# Refining a nanobody against the protease Prp

A cysteine sits on one of the helices of Prp, the ribosomal processing cysteine protease of Ferroacidibacillus organovorans. Around it lie valine-rich helical surfaces, strands and loops, with charged side chains toward the edge. Here a nanobody is altered a few residues at a time, and each mutant is built on the best design so far and compared with it. Every structure is a prediction, and every statement about binding is inferred from those predictions, not measured.

Target sequence: MIRVTVTRNENQTIERVVVSGHAGAGPLGFDLVCAGVSTLVVTCVNSIERLTGLHLNEVERDGYVRFDVPQSRDAQLLAEGMLIGVQDMEREYGAHITLRTMGKNK

Starting nanobody: QVQLVESGGGLVQPGGSLRLSCVDSRSGVLVALSNWYRQAPGKERELVAALIYGFGANYADSVKGRFTISRDNAKNTVYLQMRDLKPEDTAVYYCNLPVSVFDEDAPWGQGTQVTVSS

Here is the predicted structure of the unmutated complex.
């Protein structure tokens, strides 16, 4: 199961994205879904850094990615674009992807 | 132009170990996949190990438990630690680091020869 958790602040802008799951834990098509989500995440992080120069404090390890999304308008737009891609994948691969939005508590 | 350089191959006895390296000339670019392939004489190229950004590694059954793929982002280097090597592991080993799962033009390195014999 791939889990994408988005933390939004009180303004509904994106504060943090966490992606978790493990390749090789499921059927053959599951690794392809993992690679697709990785492509969306990598493109988002690379694009924000290249186009805005801002850093996302990205942390990646086996089965886990976390990054903070800068509050700039352009970074927020690129991150929202990534989440649309995740939603589209969830629609197609709902047995393998869960997208969850969480509010930030003080 | 992107260049990948494999190294660390050599001649080793059965049961031995080698650590392959793949240095990526691209700086500051995350890649979705970090792959090691191998091609033995007369055989098709086969995927040996894949590191999927954020989701860990997957291995061919023939090497599971013996090979470990890893990545050092500070050095832009992908490693393949090979242990308990067998004659059937003899092949040219290639790395391939696509930024996207759909990147059919992702570069290949020149390969590094691994020979396992008595």
């Amino acid at each position: 199961m791939i889990r994408v958790t988005v933390t939004r602040n009180e303004n509904q802008t994106i504060e943090r994205v966490v992606v978790s799951g493990h390749a090789g834990a499921g059927p053959l098509g599951f690794d392809l879904v993992c690679a697709g989500v990785s492509t969306l995440v990598v493109t988002c992080v690379n694009s924000i850094e290249r186009l805005t120069g801002l850093h996302l404090n990205e942390v990646e390890r086996d089965g886990y990615v976390r990054f903070d999304v800068p509050q700039s308008r352009d970074a927020q737009l690129l991150a929202e674009g990534m989440l649309i891609g995740v939603q589209d994948m969830e629609r197609e691969y709902g047995a393998h992807i869960t997208l969850r939005t969480m509010g930030k508590n003080k | 132009q992107v260049q990948l350089v494999e190294s660390g191959g050599g001649l080793v006895q059965p049961g031995g170990s080698l650590r392959l390296s793949c240095v990526d000339s691209r700086s500051g670019v995350l890649v979705a996949l970090s792959n090691w392939y191998r091609q033995a004489p007369g055989k098709e190229r086969e995927l040996v190990a894949a590191l999927i950004y954020g989701f860990g590694a997957n291995y061919a059954d023939s090497v599971k438990g013996r090979f470990t793929i890893s990545r050092d982002n500070a050095k832009n280097t992908v490693y393949l630690q090979m242990r308990d090597l067998k004659p059937e592991d003899t092949a040219v080993y290639y790395c391939n680091l696509p930024v996207s799962v759909f990147d059919e033009d992702a570069p290949w390195g020149q390969g590094t020869q691994v020979t396992v014999s008595s």

Numbering runs sequentially along each chain, not by an antibody scheme. The nanobody initially makes contact through all three of its binding loops, CDR1, CDR2 and CDR3.

## 1. Mutant L30E/G54N/S100Y

L30E/G54N/S100Y is predicted to weaken binding greatly, and no reliable pose emerges. Originally, Leu30 in CDR1 rests on target Val42 and Val45, a greasy surface ill suited to glutamate. Gly54 in CDR2 makes backbone hydrogen bonds to target Glu60, Gly63 and Tyr64, an approach that may leave little room for a side chain. Ser100 in CDR3 only grazes the target. Any of the changes could be responsible.

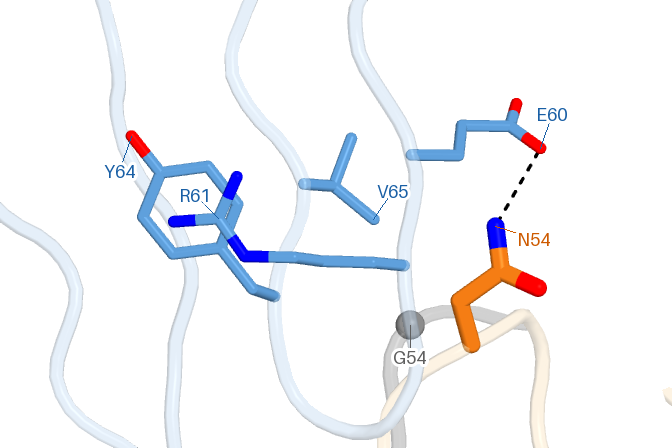
G54N near target Glu60, Arg61, Tyr64 and Val65, with the old side chain gray, the new one orange and target residues blue. Here and below, any dashes link polar atoms that lie close in one sampled model; the text counts only contacts that most of the models share.

## 2. Mutant G28L/L30A

With G28L/L30A, predicted binding is weaker. Ala30 keeps its contact with target Val42 and its backbone hydrogen bond to target Asn46, but no longer reaches Val45. The nanobody's Val29 takes up that contact, while Leu28 merely brushes the target. The rearrangement apparently fails to replace what the longer Leu30 supplies.

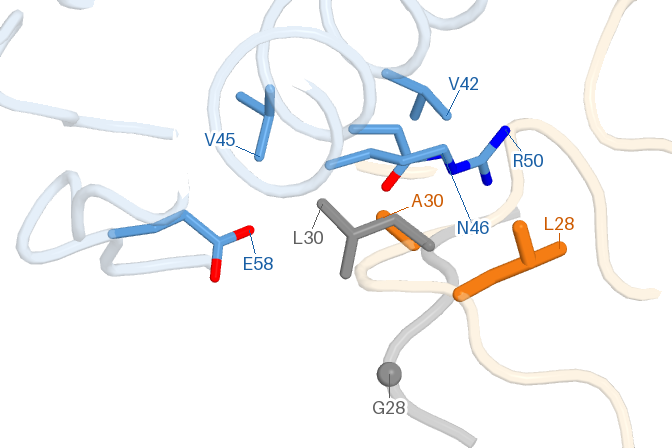
L30A and G28L with target Val42, Val45, Asn46 and Arg50.

## 3. Mutant I52W/G54H

The modelled interface deteriorates sharply with I52W/G54H, leaving no trustworthy pose. Ile52 had packed against the target's cysteine, Cys34, while Gly54 lay along the target backbone. Two bulky rings may crowd this closely fitted part of CDR2.

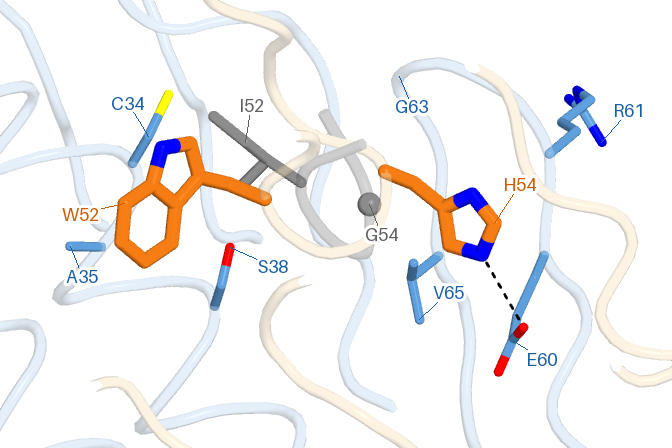
G54H and I52W among target Cys34, Ser38, Glu60 and Gly63.

## 4. Mutant G54R/F55D/G56H

Predicted binding is far weaker for G54R/F55D/G56H, which cannot be placed with confidence. In the starting design, Phe55 fills a largely nonpolar pocket formed by target Ile2, Val19, Gly21, Cys34 and Val37. Aspartate would bring a charge into that pocket, and replacing both flanking glycines probably restricts the loop as well.

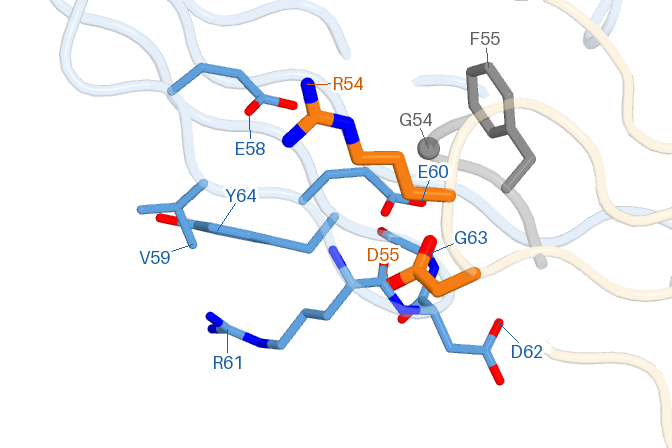
F55D and G54R, laid onto the earlier design's pose, near target Glu60, Asp62, Gly63 and Tyr64.

## 5. Mutant Y53E/V101Y

Y53E/V101Y is expected to weaken binding severely, and the pose becomes uncertain. The nanobody's Tyr53 had covered target Val42, Glu60 and Val65 and hydrogen-bonded to Glu58. Glutamate removes the ring and puts a negative charge near two acidic residues. Tyrosine may also be too large where Val101 met target Ala35.

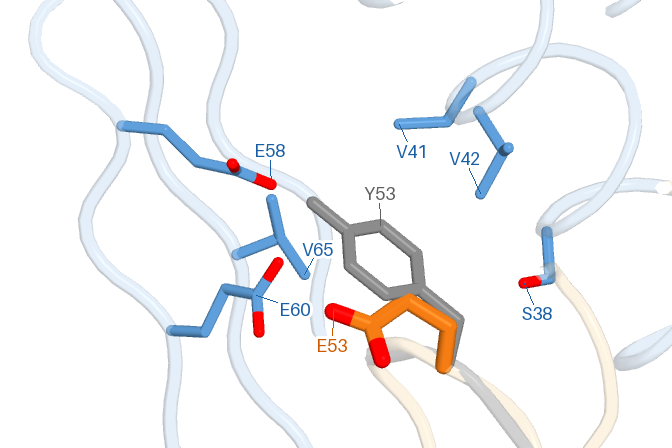
Y53E with target Val42, Glu58, Glu60 and Val65.

## 6. Mutant V29R/L33F/A50P

With V29R/L33F/A50P, the modelled interface improves. Phe33 in CDR1 packs on target Ala35, which leucine only skimmed, and may be the useful addition. Otherwise the contacts explain little: Pro50 has no steady partner, Arg29 lies near the like-charged target Arg50, and some packing on target Gly21, Cys34 and Thr39 disappears. All three changes are carried forward.

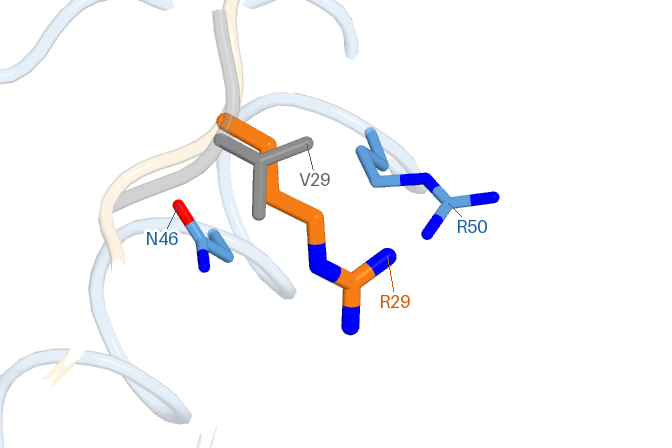
V29R beside target Asn46 and Arg50.

## 7. Mutant V99G/V101P

The CDR3 pair V99G/V101P is predicted to strengthen binding. Gly99 makes no steady contact, and Pro101 stays on target Ala35 but loses valine's backbone hydrogen bond to Thr39. The likely benefit lies elsewhere. The nanobody's Arg29 leaves target Arg50 to form salt bridges with Glu49 and Glu58, and Phe55 regains target Gly21. Reshaping one loop may help the others settle. Both changes are kept.

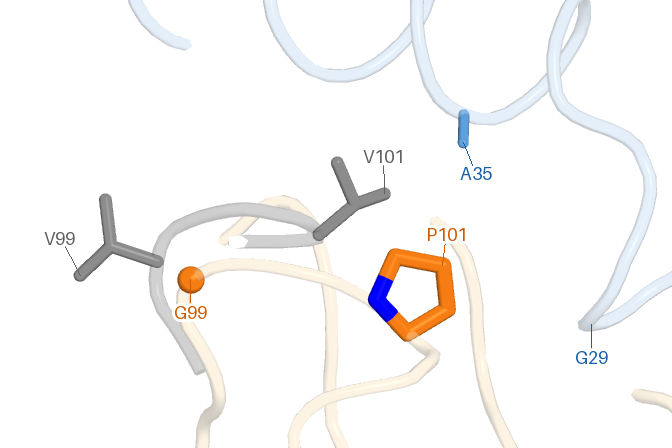
V101P and V99G near target Gly29 and Ala35, with the old binder laid onto the new pose.

## 8. Mutant R29Y/Y53I

Predicted binding becomes much weaker with R29Y/Y53I. Neutral Tyr29 cannot form arginine's salt bridges and hardly meets the target. Ile53 retains the backbone hydrogen bond to target Ser38 and packing on Glu60, but loses Val42, Glu58 and Val65. Both changes remove contacts, so the cost cannot be assigned to either alone.

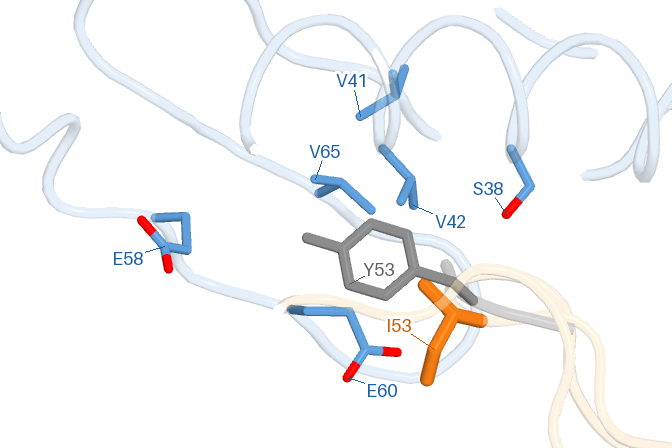
Y53I with target Ser38, Val42, Glu58, Glu60 and Val65.

## 9. Mutant F33L/F55L

For F33L/F55L, the modelled interface deteriorates greatly. Leu33 still packs on target Ala35. Leu55 keeps target Ile2, Gly21 and Cys34, but loses His22, Val37 and Ser38, which phenylalanine touches in the best design so far. The pose shifts and the nanobody's Arg29 loses both salt bridges. The pocket seems to need a ring's size and shape as well as hydrophobicity.

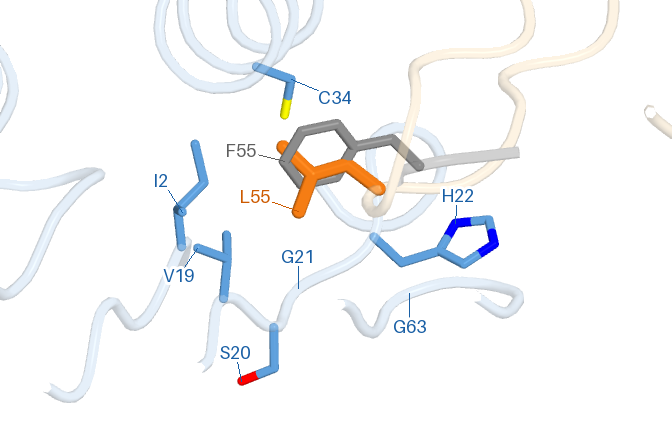
F55L among target Ile2, Val19, Gly21, His22 and Cys34.

## 10. Mutant P98K/S100D/A106G

Predicted binding is stronger with P98K/S100D/A106G. None of these CDR3 positions steadily touches the target before or after, so contacts do not explain the gain, although an effect on loop shape is possible. This mutant becomes the best design so far.

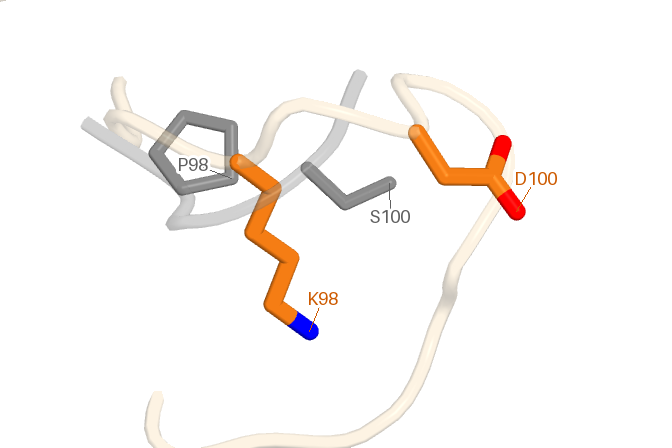
P98K and S100D, with no target residue close enough to be drawn.

## 11. Mutant G56L/F102Y

G56L/F102Y is predicted to weaken binding drastically, with no dependable pose. The nanobody's Gly56 had only brushed target Leu28 and Asp62, but glycine permits backbone angles that leucine disfavors. Phe102 in CDR3 had packed on target Phe30, where an added hydroxyl might fit poorly. The two effects cannot be separated.

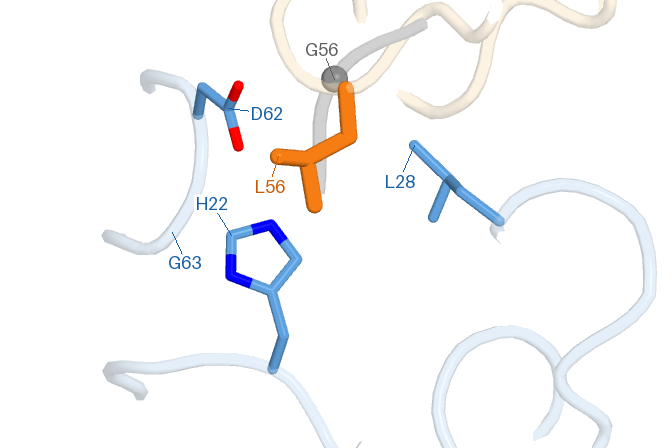
G56L, laid onto the earlier design's pose, near target His22, Leu28, Asp62 and Gly63.

## 12. Mutant Y53I/F55Y/A57S

With Y53I/F55Y/A57S, predicted binding is far weaker and the model finds no convincing placement. Isoleucine again removes the broad ring at nanobody position 53, while Tyr55 would push a polar hydroxyl into the mostly nonpolar pocket. Ala57 had only slight contact with target Leu28, making the aromatic positions the likelier causes.

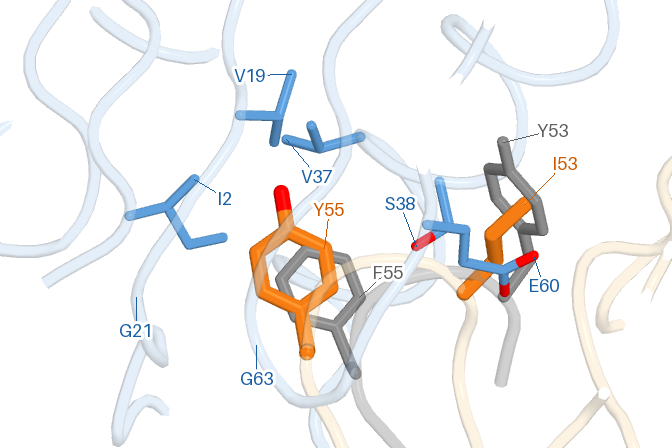
F55Y and Y53I with target Ile2, Val19, Val37, Ser38 and Glu60.

## 13. Mutant V31P/Y53F

V31P/Y53F makes the modelled interface deteriorate markedly. Phe53 still covers target Val42, Glu60 and Val65, but has no hydroxyl to bond with Glu58. The nanobody's Leu30 also loses Glu58, and Arg29 loses both salt bridges. The hydroxyl may organize this cluster. However, Pro31, which like valine only grazes target Val42, could instead be distorting CDR1.

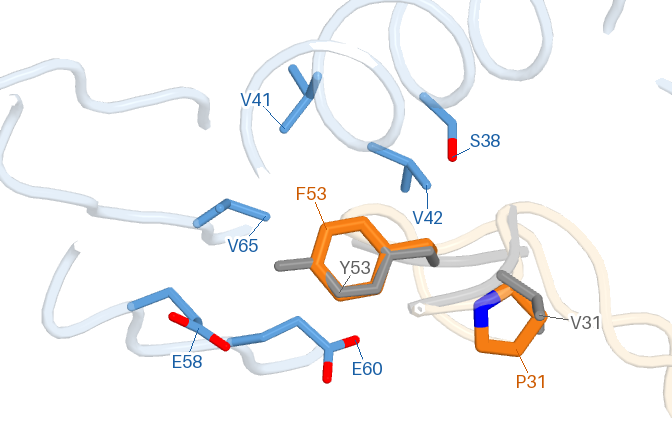
Y53F and V31P with target Val42, Glu58, Glu60 and Val65.

## 14. Mutant L30K/V31I

L30K/V31I is predicted to weaken binding. Lys30 gains a salt bridge to target Glu49 but gives up packing on Val42, while Ile31 remains peripheral. The nanobody's Arg29 loses its two salt bridges and ends up near target Arg50. The lysine appears to compete with its neighbor, so a new charge pair need not be a net gain.

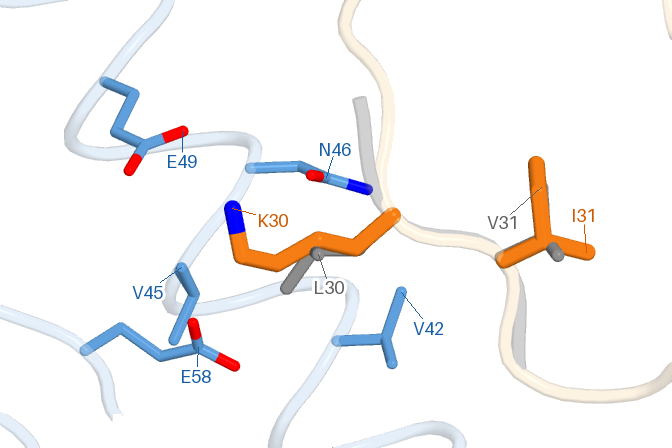
L30K and V31I with target Val42, Val45, Glu49 and Glu58.

## 15. Mutant S27Y/P50N/G54S

Predicted binding is much weaker for S27Y/P50N/G54S. Tyr27 loses serine's hydrogen bond to target Arg50, and Asn50 loosens the packing that Pro50 now makes on target Gly29. Ser54 bonds to target Glu60 and Gly63 but no longer to Tyr64. The nanobody's Ala32 and Tyr53 both lose backbone hydrogen bonds to target Ser38, suggesting that even a small side chain at position 54 may displace the loops, though the other changes could contribute.

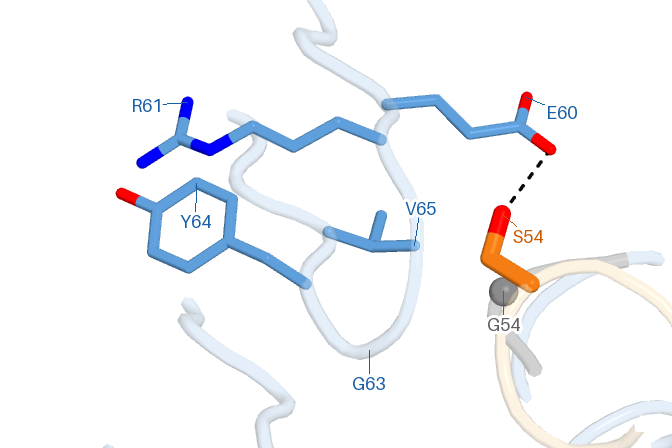
G54S beside target Glu60, Gly63, Tyr64 and Val65.

## 16. Mutant G28E/L30Y/Y53M

The modelled interface deteriorates heavily with G28E/L30Y/Y53M. Glu28 gains a salt bridge to target Arg50 and a hydrogen bond to Asn46, and Tyr30 preserves leucine's contacts. Met53, however, loses target Glu58, and the nanobody's Ala32 loses Ser38 and Val42. Gains at the edge apparently cannot offset a poorer central fit.

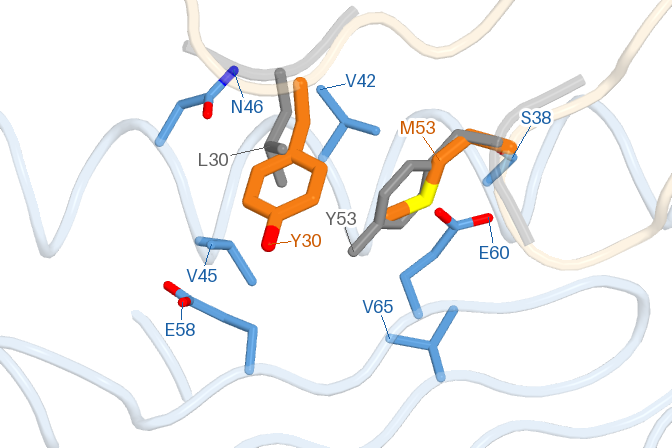
Y53M and L30Y with target Ser38, Val42, Asn46, Glu58 and Glu60.

## What this target wants from a binder

The best design overall is mutant 10, which carries V29R/L33F/A50P/P98K/V99G/S100D/V101P/A106G. Its interface is confidently modelled, and its predicted binding is far stronger than that of the starting nanobody.

Final nanobody: QVQLVESGGGLVQPGGSLRLSCVDSRSGRLVAFSNWYRQAPGKERELVAPLIYGFGANYADSVKGRFTISRDNAKNTVYLQMRDLKPEDTAVYYCNLKGDPFDEDGPWGQGTQVTVSS

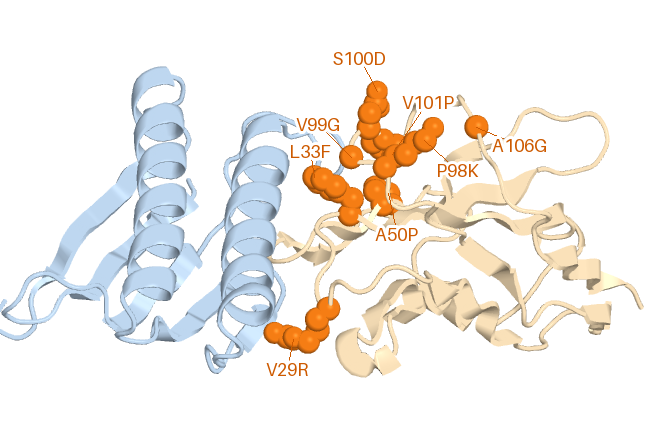
The whole final complex, with the target pale blue, the binder pale orange and side chains that differ from the start as orange spheres.

The predictions favor an intact Tyr53, Gly54 and Phe55 in CDR2. Position 53 suits a ring that covers target Val42 and Val65 and offers a hydroxyl to Glu58. Position 54 suits glycine, whose backbone bonds to target Glu60, Gly63 and Tyr64. Position 55 suits a nonpolar aromatic ring in the pocket beside target Cys34. Every mutant altering these positions has much weaker predicted binding, although each also carries other changes.

In CDR1, the models favor Leu30 on target Val42 and Val45, a small Ala32 against Ser38, and Arg29 positioned to pair with Glu49 and Glu58. Supporting contacts come from the nanobody's Ser27 on target Arg50, Phe33 on Ala35 and Phe102 on Phe30. The scarcely contacting parts of CDR3 leave room for variation.

The predictions argue against side chains at nanobody positions 54 and 56, charged, hydroxyl-bearing or smaller residues in the Phe55 pocket, and a competing positive charge beside Arg29. They also discourage gaining a peripheral salt bridge at the expense of central packing and backbone hydrogen bonds.